Student: The target is 7,8-dihydroneopterin aldolase from Gammaproteobacteria.

Target sequence: MDIVYIKALQVETVIGIYDWEREIRQRVVLDLDMGTDIRQAALTEDIESTLNYKSVSDRLVEFVSASEFLLVETMAEEIATLVMQEFSVPWLRLKVGKPDAIATAEDVGVVIERGEPF

Starting minibinder: SRYRHLSFDEKLREARRLIRELVRQFERSGGGYFDPETAGRLAELLKELGEFARDPEKARRVKRMLREMIELGLSNQLRKLAESFIERIERAQ

Modelled complex:
């Protein structure tokens, strides 16, 4: 199984359970590994046979920036579902970080893995 | 609202008190913590203070307090809170 990846994709969004958090837009940072087979695209040089990380990135920016999730866990599940369904990704690993949430921490967040490696 | 009965000046004074409390919380914690209830009460007051945005003098006083809060450099979250309400006041003017 090969991986196409997006590292440190930053999006501003509304996230958090406290009323004051609903009043601000906070930076979330996404790290995404997507299972694929790069051999077919490499052999044919056919962009339609490859996983398009630009299209995935643009879609994630659109989705997350328009969202207002209460929990990073819910955001992570929704992102995973979106990527797997809309881009036919059979396996992914996703980190959703909130680098501004704890002033003395560089980052806090969740890492999830979904689907079947192949 | 718990602040609905306060005058503009009383609301502004209480908002400044809550900002000073946030400073004390950060100092006691070495910059790692503020009480979400303190920030929540401040946000509640800022919503009510925003109702005076059509009065240019009162709007200027609220925005000055918020800029002073930003200059304190407490956290990115609190800076964004102040910036959000400055933007709301400017849109309402």

Tutor: Every structure and outcome here is a computed prediction, not a measurement.

Student: The first round makes K47E and L81V in the binder. K47 forms a salt bridge with target E23, and L81 rests against target I24. What happens?

Tutor: The modelled interaction gets much weaker, and the binder cannot be placed reliably. Glutamate may repel E23 and the shorter valine may lose I24, but their effects cannot be separated.

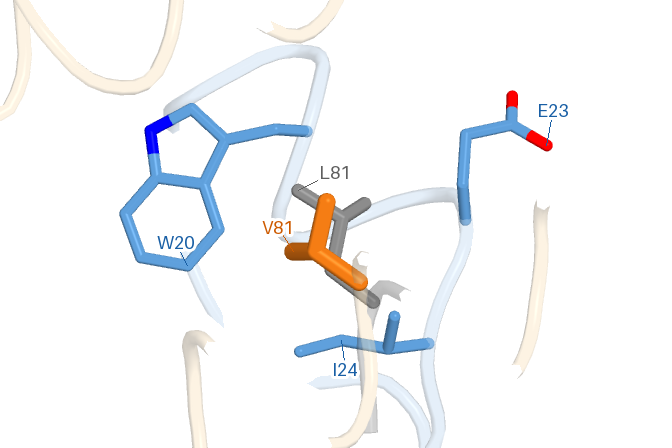
Binder L81V is shown with the old side chain gray, the new one orange, and target W20, E23 and I24 blue. Dashes in these pictures mark polar contacts in a single prediction; the discussion ignores those that don't recur across predictions.

Student: What about P36F with Q77F? P36 touches target Y18, while Q77 meets target W20, D100 and A101 and hydrogen-bonds to Q26.

Tutor: This pair is predicted to bind far worse, with no dependable arrangement of the complex. The rings may crowd the interface, and phenylalanine cannot replace glutamine's hydrogen bond.

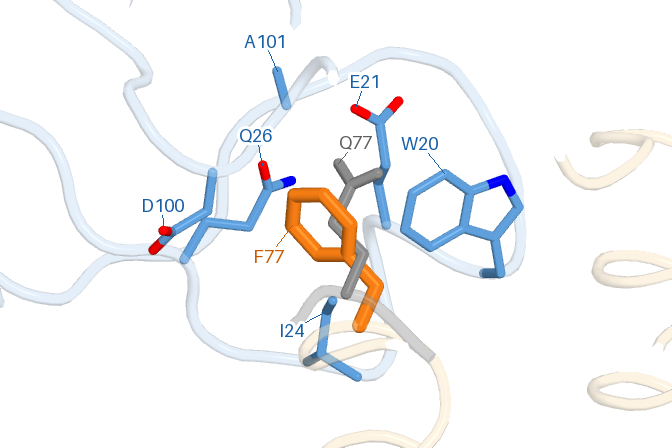
Q77F is shown with target W20, I24, Q26, D100 and A101.

Student: And P36R alone, at that contact with target Y18?

Tutor: It is predicted to be harmful. The binder's placement becomes uncertain; perhaps compact, rigid proline suits the aromatic surface better than a flexible, charged chain.

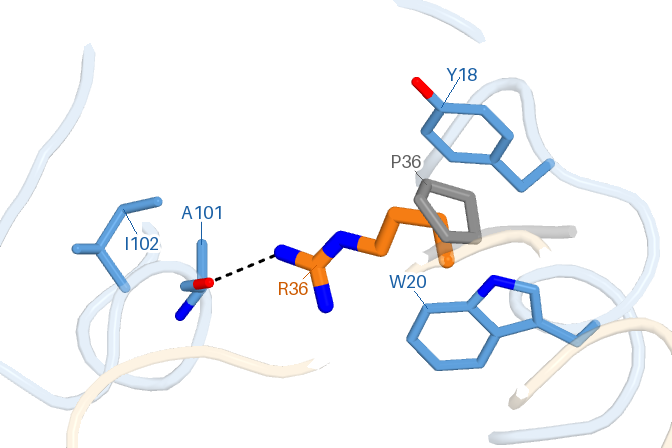
P36R appears with target Y18, W20, A101 and I102.

Student: Next come V23K and G40D. V23, in helix 1, has no lasting target contact, and G40, in helix 2, grazes target W20.

Tutor: The modelled interaction gets stronger, so both mutations enter the current lead. D40 lies against target D19 and hydrogen-bonds to the backbone of D19 and W20, while K23 gains no steady contact. Those bonds plausibly outweigh repulsion between the aspartates, although neither mutation is tested alone.

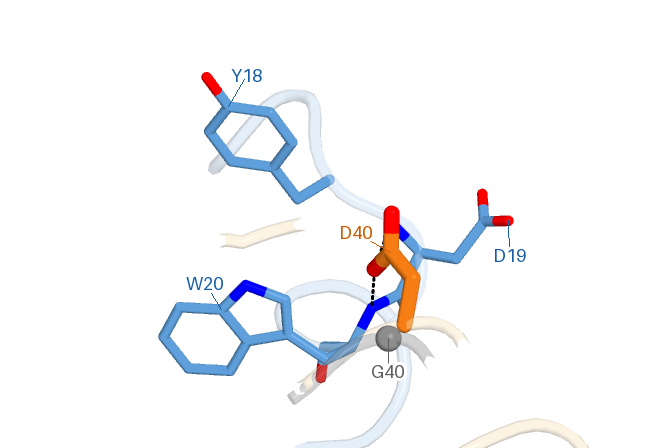
G40D is drawn with target Y18, D19 and W20.

Student: How about P36M with Q77F? Here P36 meets target Y18, and Q77 touches target W20 and D100 while bonding to Q26.

Tutor: The design is predicted to bind worse than the current lead. M36 adds target W20, and F77 spreads onto I24 and A101. However, the Q26 hydrogen bond goes, as do those from binder N76 to target D100 and binder R88 to the target E23 backbone. Extra packing apparently fails to compensate.

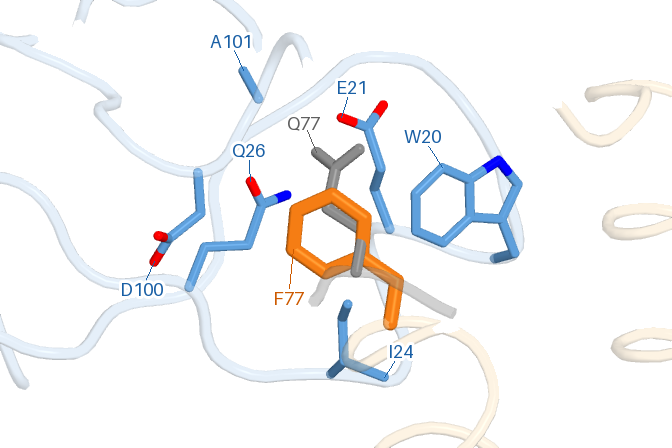
Q77F appears among target W20, I24, Q26, D100 and A101.

Student: What does G30N do? That loop glycine only brushes target T104.

Tutor: It is predicted to be harmless, with essentially no change, and is not kept. N30 remains marginal to the interface, which may explain the indifference, though binder Q77 gains packing against target Q26.

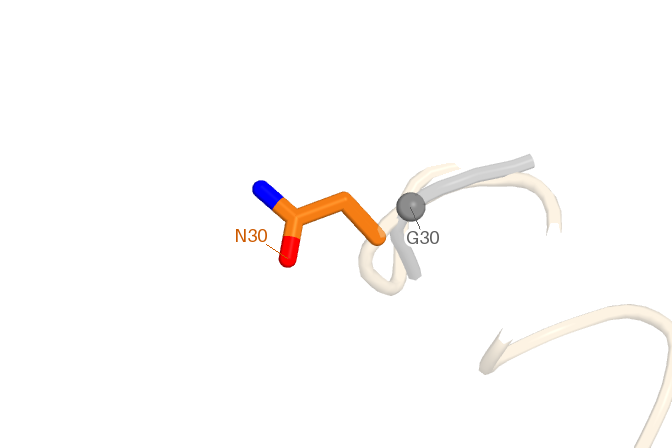
G30N is shown with no target residue near enough to draw.

Student: Suppose P36E and D40E come together, changing the contact with target Y18 and the bonds to the D19 and W20 backbone?

Tutor: Predicted binding is far worse. E40 keeps those bonds and E36 adds one to target W20, though binder R88 loses its bond to the target E23 backbone. The contacts hardly explain so large a drop; extra negative charge near target D19 may contribute.

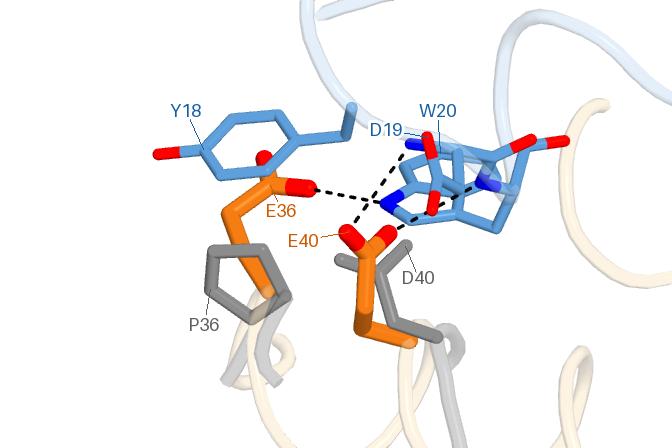
D40E and P36E are shown with target Y18, D19 and W20.

Student: And G32Y with D40N? Loop residue G32 skims target T104, and D40 bonds to the target backbone beside the acidic D19.

Tutor: Together they weaken the modelled interaction. Y32 settles against T104, and N40 keeps the backbone bonds without the like charge, so the contacts leave this loss unexplained.

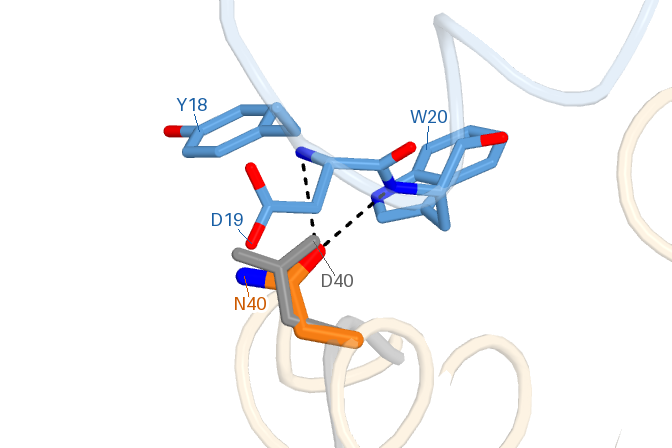
D40N appears with target Y18, D19 and W20.

Student: What about S75G, in the loop before helix 4? The serine has no consistent target contact.

Tutor: This mutation is predicted to be helpful and joins the current lead. G75 has no steady contact either, but binder F26 now reaches target A103, and binder L81 reaches target W20. Glycine's backbone freedom may let the helices settle more favorably.

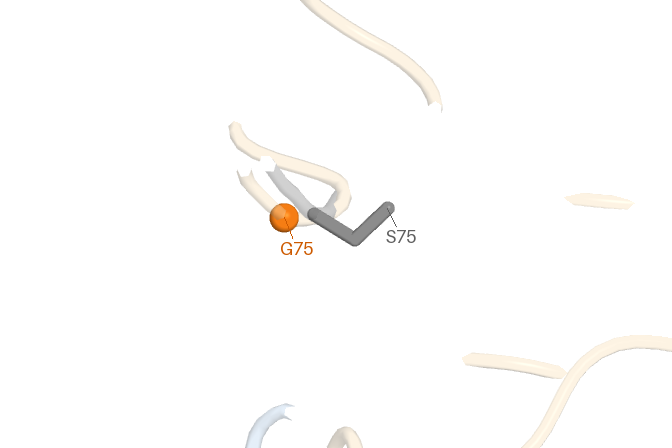
S75G is shown without target residues, none being close enough.

Student: Then G31W with D40V? Loop residue G31 lightly touches target A103 and T104, and D40 holds the target D19 and W20 backbone.

Tutor: The modelled interaction becomes far weaker, leaving no trustworthy binding geometry. Valine's side chain cannot hydrogen-bond, and tryptophan may strain the loop; either could matter.

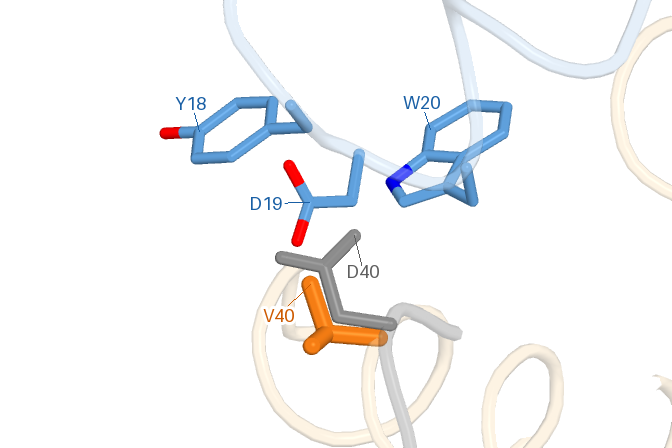
D40V is drawn beside target Y18, D19 and W20.

Student: A39, in helix 2, sits against target W20. How does A39M fare?

Tutor: It is predicted to bind worse. M39 still touches W20, but binder F34 and L81 lose it, and binder F26 leaves target A103. The longer side chain probably props the surfaces apart.

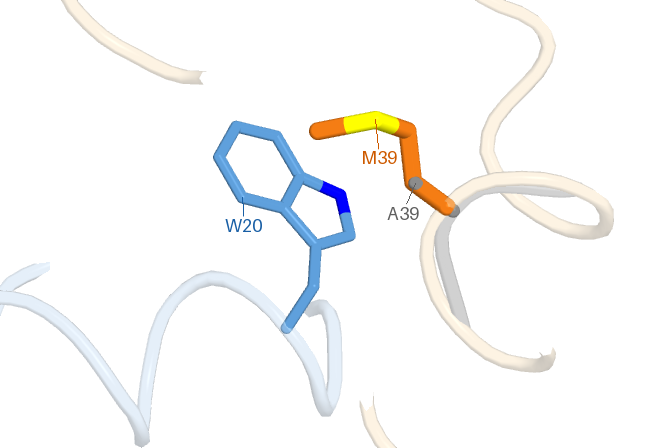
A39M is shown with target W20.

Student: What of G31Y with D40T? Again, the glycine grazes target A103 and T104, and the aspartate bonds to the target backbone.

Tutor: They are predicted to be very harmful. Y31 gains nothing, and T40 loses the backbone bonds. Binder K80 also loses its bond to the target R25 backbone, and binder L81 leaves target W20. Threonine may lack the reach needed here, though the loop mutation could share the blame.

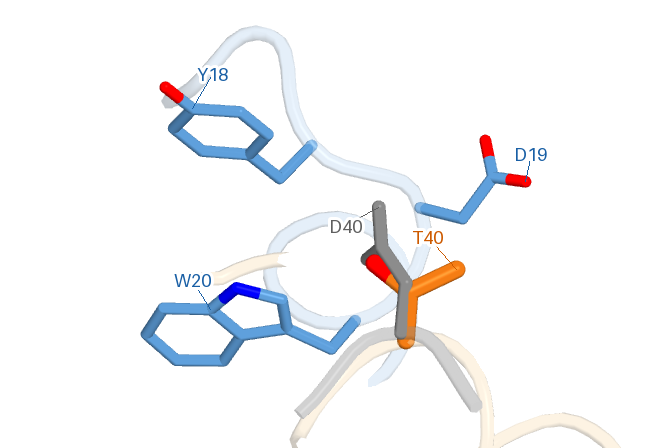
D40T appears with target Y18, D19 and W20.

Student: Next are F26L and F34Y. F26, in helix 1, contacts target A103, and loop residue F34 leans on target W20.

Tutor: The modelled interaction weakens sharply. Y34 stays on W20, but L26 has no stable contact, and binder L81 loses W20. Leucine's shorter reach or tyrosine's added hydroxyl could be responsible.

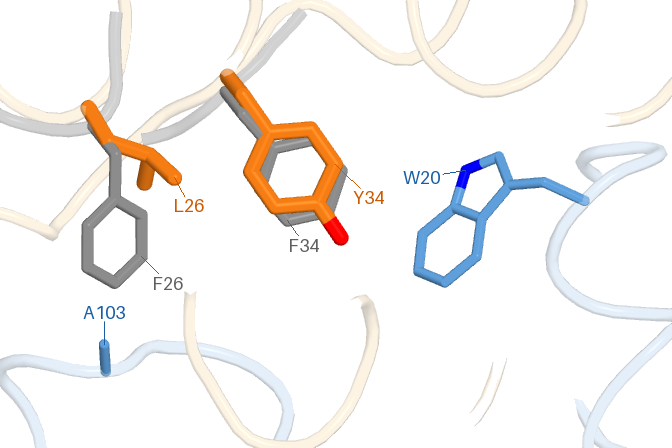
F34Y and F26L are drawn with target W20 and A103.

Student: And Q77Y with K80M, in helix 4? Q77 contacts target W20, D100, A101 and Q26. K80 makes a salt bridge with target E12, touches I24 and bonds to the R25 backbone.

Tutor: That combination is predicted to bind worse. Y77 keeps the Q26 hydrogen bond, packs more widely and bonds to the A101 backbone, but M80 retains only I24. Binder F26 and R88 also lose packing. Giving up lysine's polar contacts may cost more than tyrosine adds.

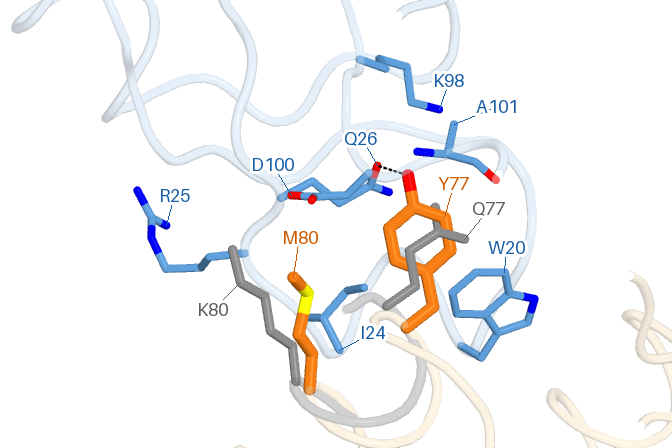
Q77Y and K80M appear with target W20, I24, R25, Q26, D100 and A101.

Student: What if the alanine against target W20 changes through A39Y?

Tutor: The modelled interaction gets much weaker, and no reliable placement emerges. Together with A39M, this suggests that the tryptophan leaves room for only a small side chain here.

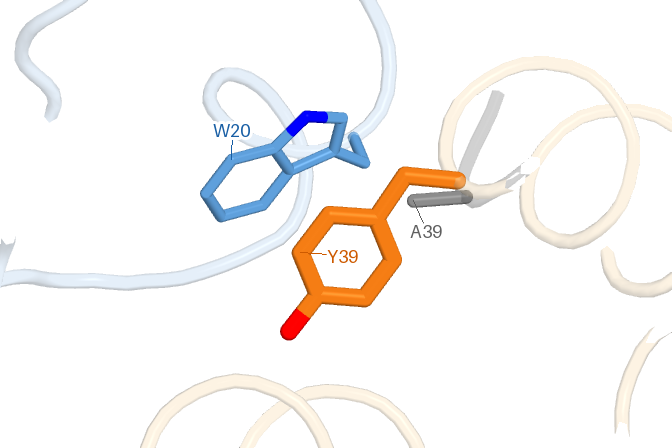
A39Y is drawn beside target W20.

Student: How about E37R and S84T? E37, in helix 2, has no steady target contact; S84, in helix 4, hydrogen-bonds to the target E23 backbone.

Tutor: The pair is predicted to bind better, and both pass into the current lead. T84 trades that bond for packing against target I24, while R37 finds no regular partner. Binder K80 loses its R25 backbone bond, and binder L81 and R88 lose packing on target W20 and E23, respectively. Threonine's methyl group may suit I24, or arginine may complement this acidic site from a distance; neither can be credited alone.

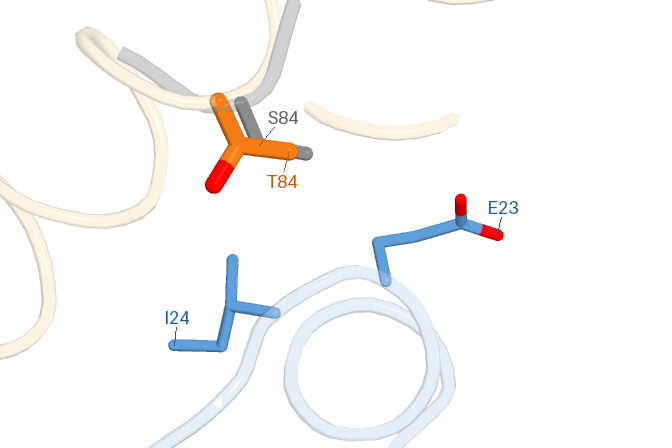
S84T is shown with target E23 and I24.

Student: What does F34L do, replacing the loop's ring against target W20?

Tutor: It is predicted to be harmful. L34 makes no lasting target contact, suggesting that leucine lacks the reach and flat face needed to meet the tryptophan.

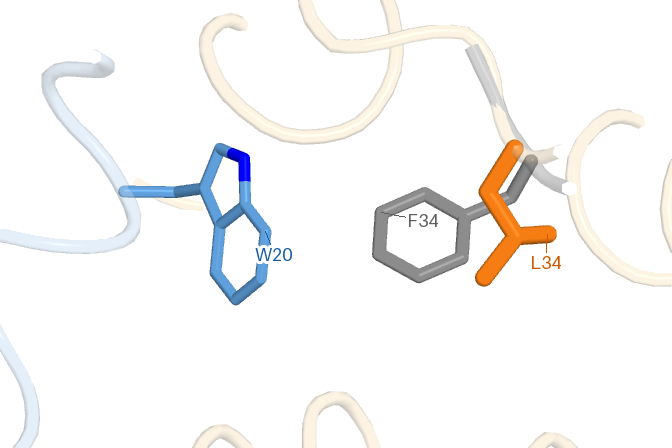
F34L appears with target W20.

Student: And A39L with D40A? A39 touches target W20, and D40 bonds to the D19 and W20 backbone.

Tutor: This design is predicted to bind much worse. L39 touches W20, but A40 loses the bonds, and binder F26 and F34 lose target A103 and W20. Crowding like that suggested by A39M probably compounds the missing bonds.

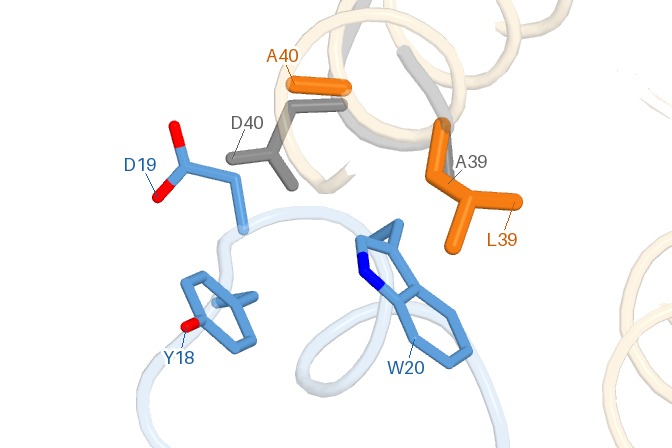
D40A and A39L are shown with target Y18, D19 and W20.

Student: What about F34L with F85L? F34 meets target W20, and F85, in helix 4, lies against target E23.

Tutor: The modelled interaction is far weaker. Neither leucine holds a target contact, though binder Q77 gains packing on target Q26. Since the drop exceeds that of F34L alone, the F85 ring probably contributes too.

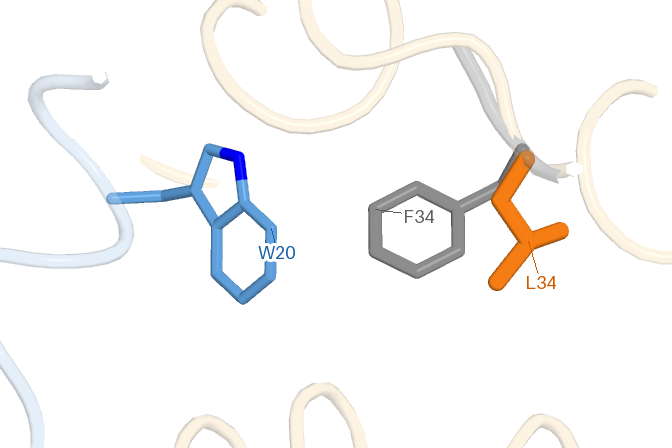
F34L is drawn next to target W20.

Student: Which design comes out best overall?

Tutor: The one carrying V23K, E37R, G40D, S75G and S84T, which is predicted to bind far better than the start, with a confidently modelled interface.

Its sequence is: SRYRHLSFDEKLREARRLIRELKRQFERSGGGYFDPRTADRLAELLKELGEFARDPEKARRVKRMLREMIELGLGNQLRKLAETFIERIERAQ

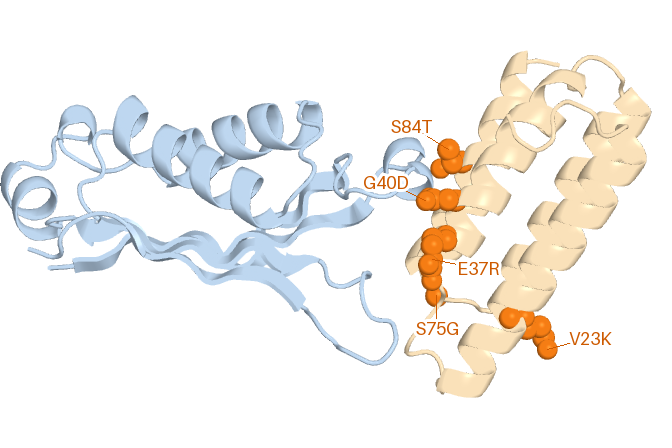
The whole final complex shows the target in pale blue, the binder in pale orange, and side chains that differ from the start as orange spheres.

Student: So what does this target want from a binder?

Tutor: The predictions favor a close fit around target W20, with an aromatic ring at binder position 34 and small alanines at 39 and 43. Nearby, they favor proline at 36 against target Y18, phenylalanine at 26 against target A103, and aspartate at 40 bonding to the target D19 and W20 backbone. Every replacement of that aspartate fares worse, though always alongside another mutation.

Along helix 4, they favor glycine just ahead at 75, then the amides N76 and Q77 bonding to target D100 and Q26. Binder L81 and T84 cover target I24, and binder F85 lies against target E23. Positive side chains answer the target's acids: binder K80 pairs with E12, and binder K47 and R88 with E23.

They argue against bulk at 39, shrinking the contacting phenylalanines to leucine and, less certainly, removing salt bridges or trading hydrogen bonds for extra packing.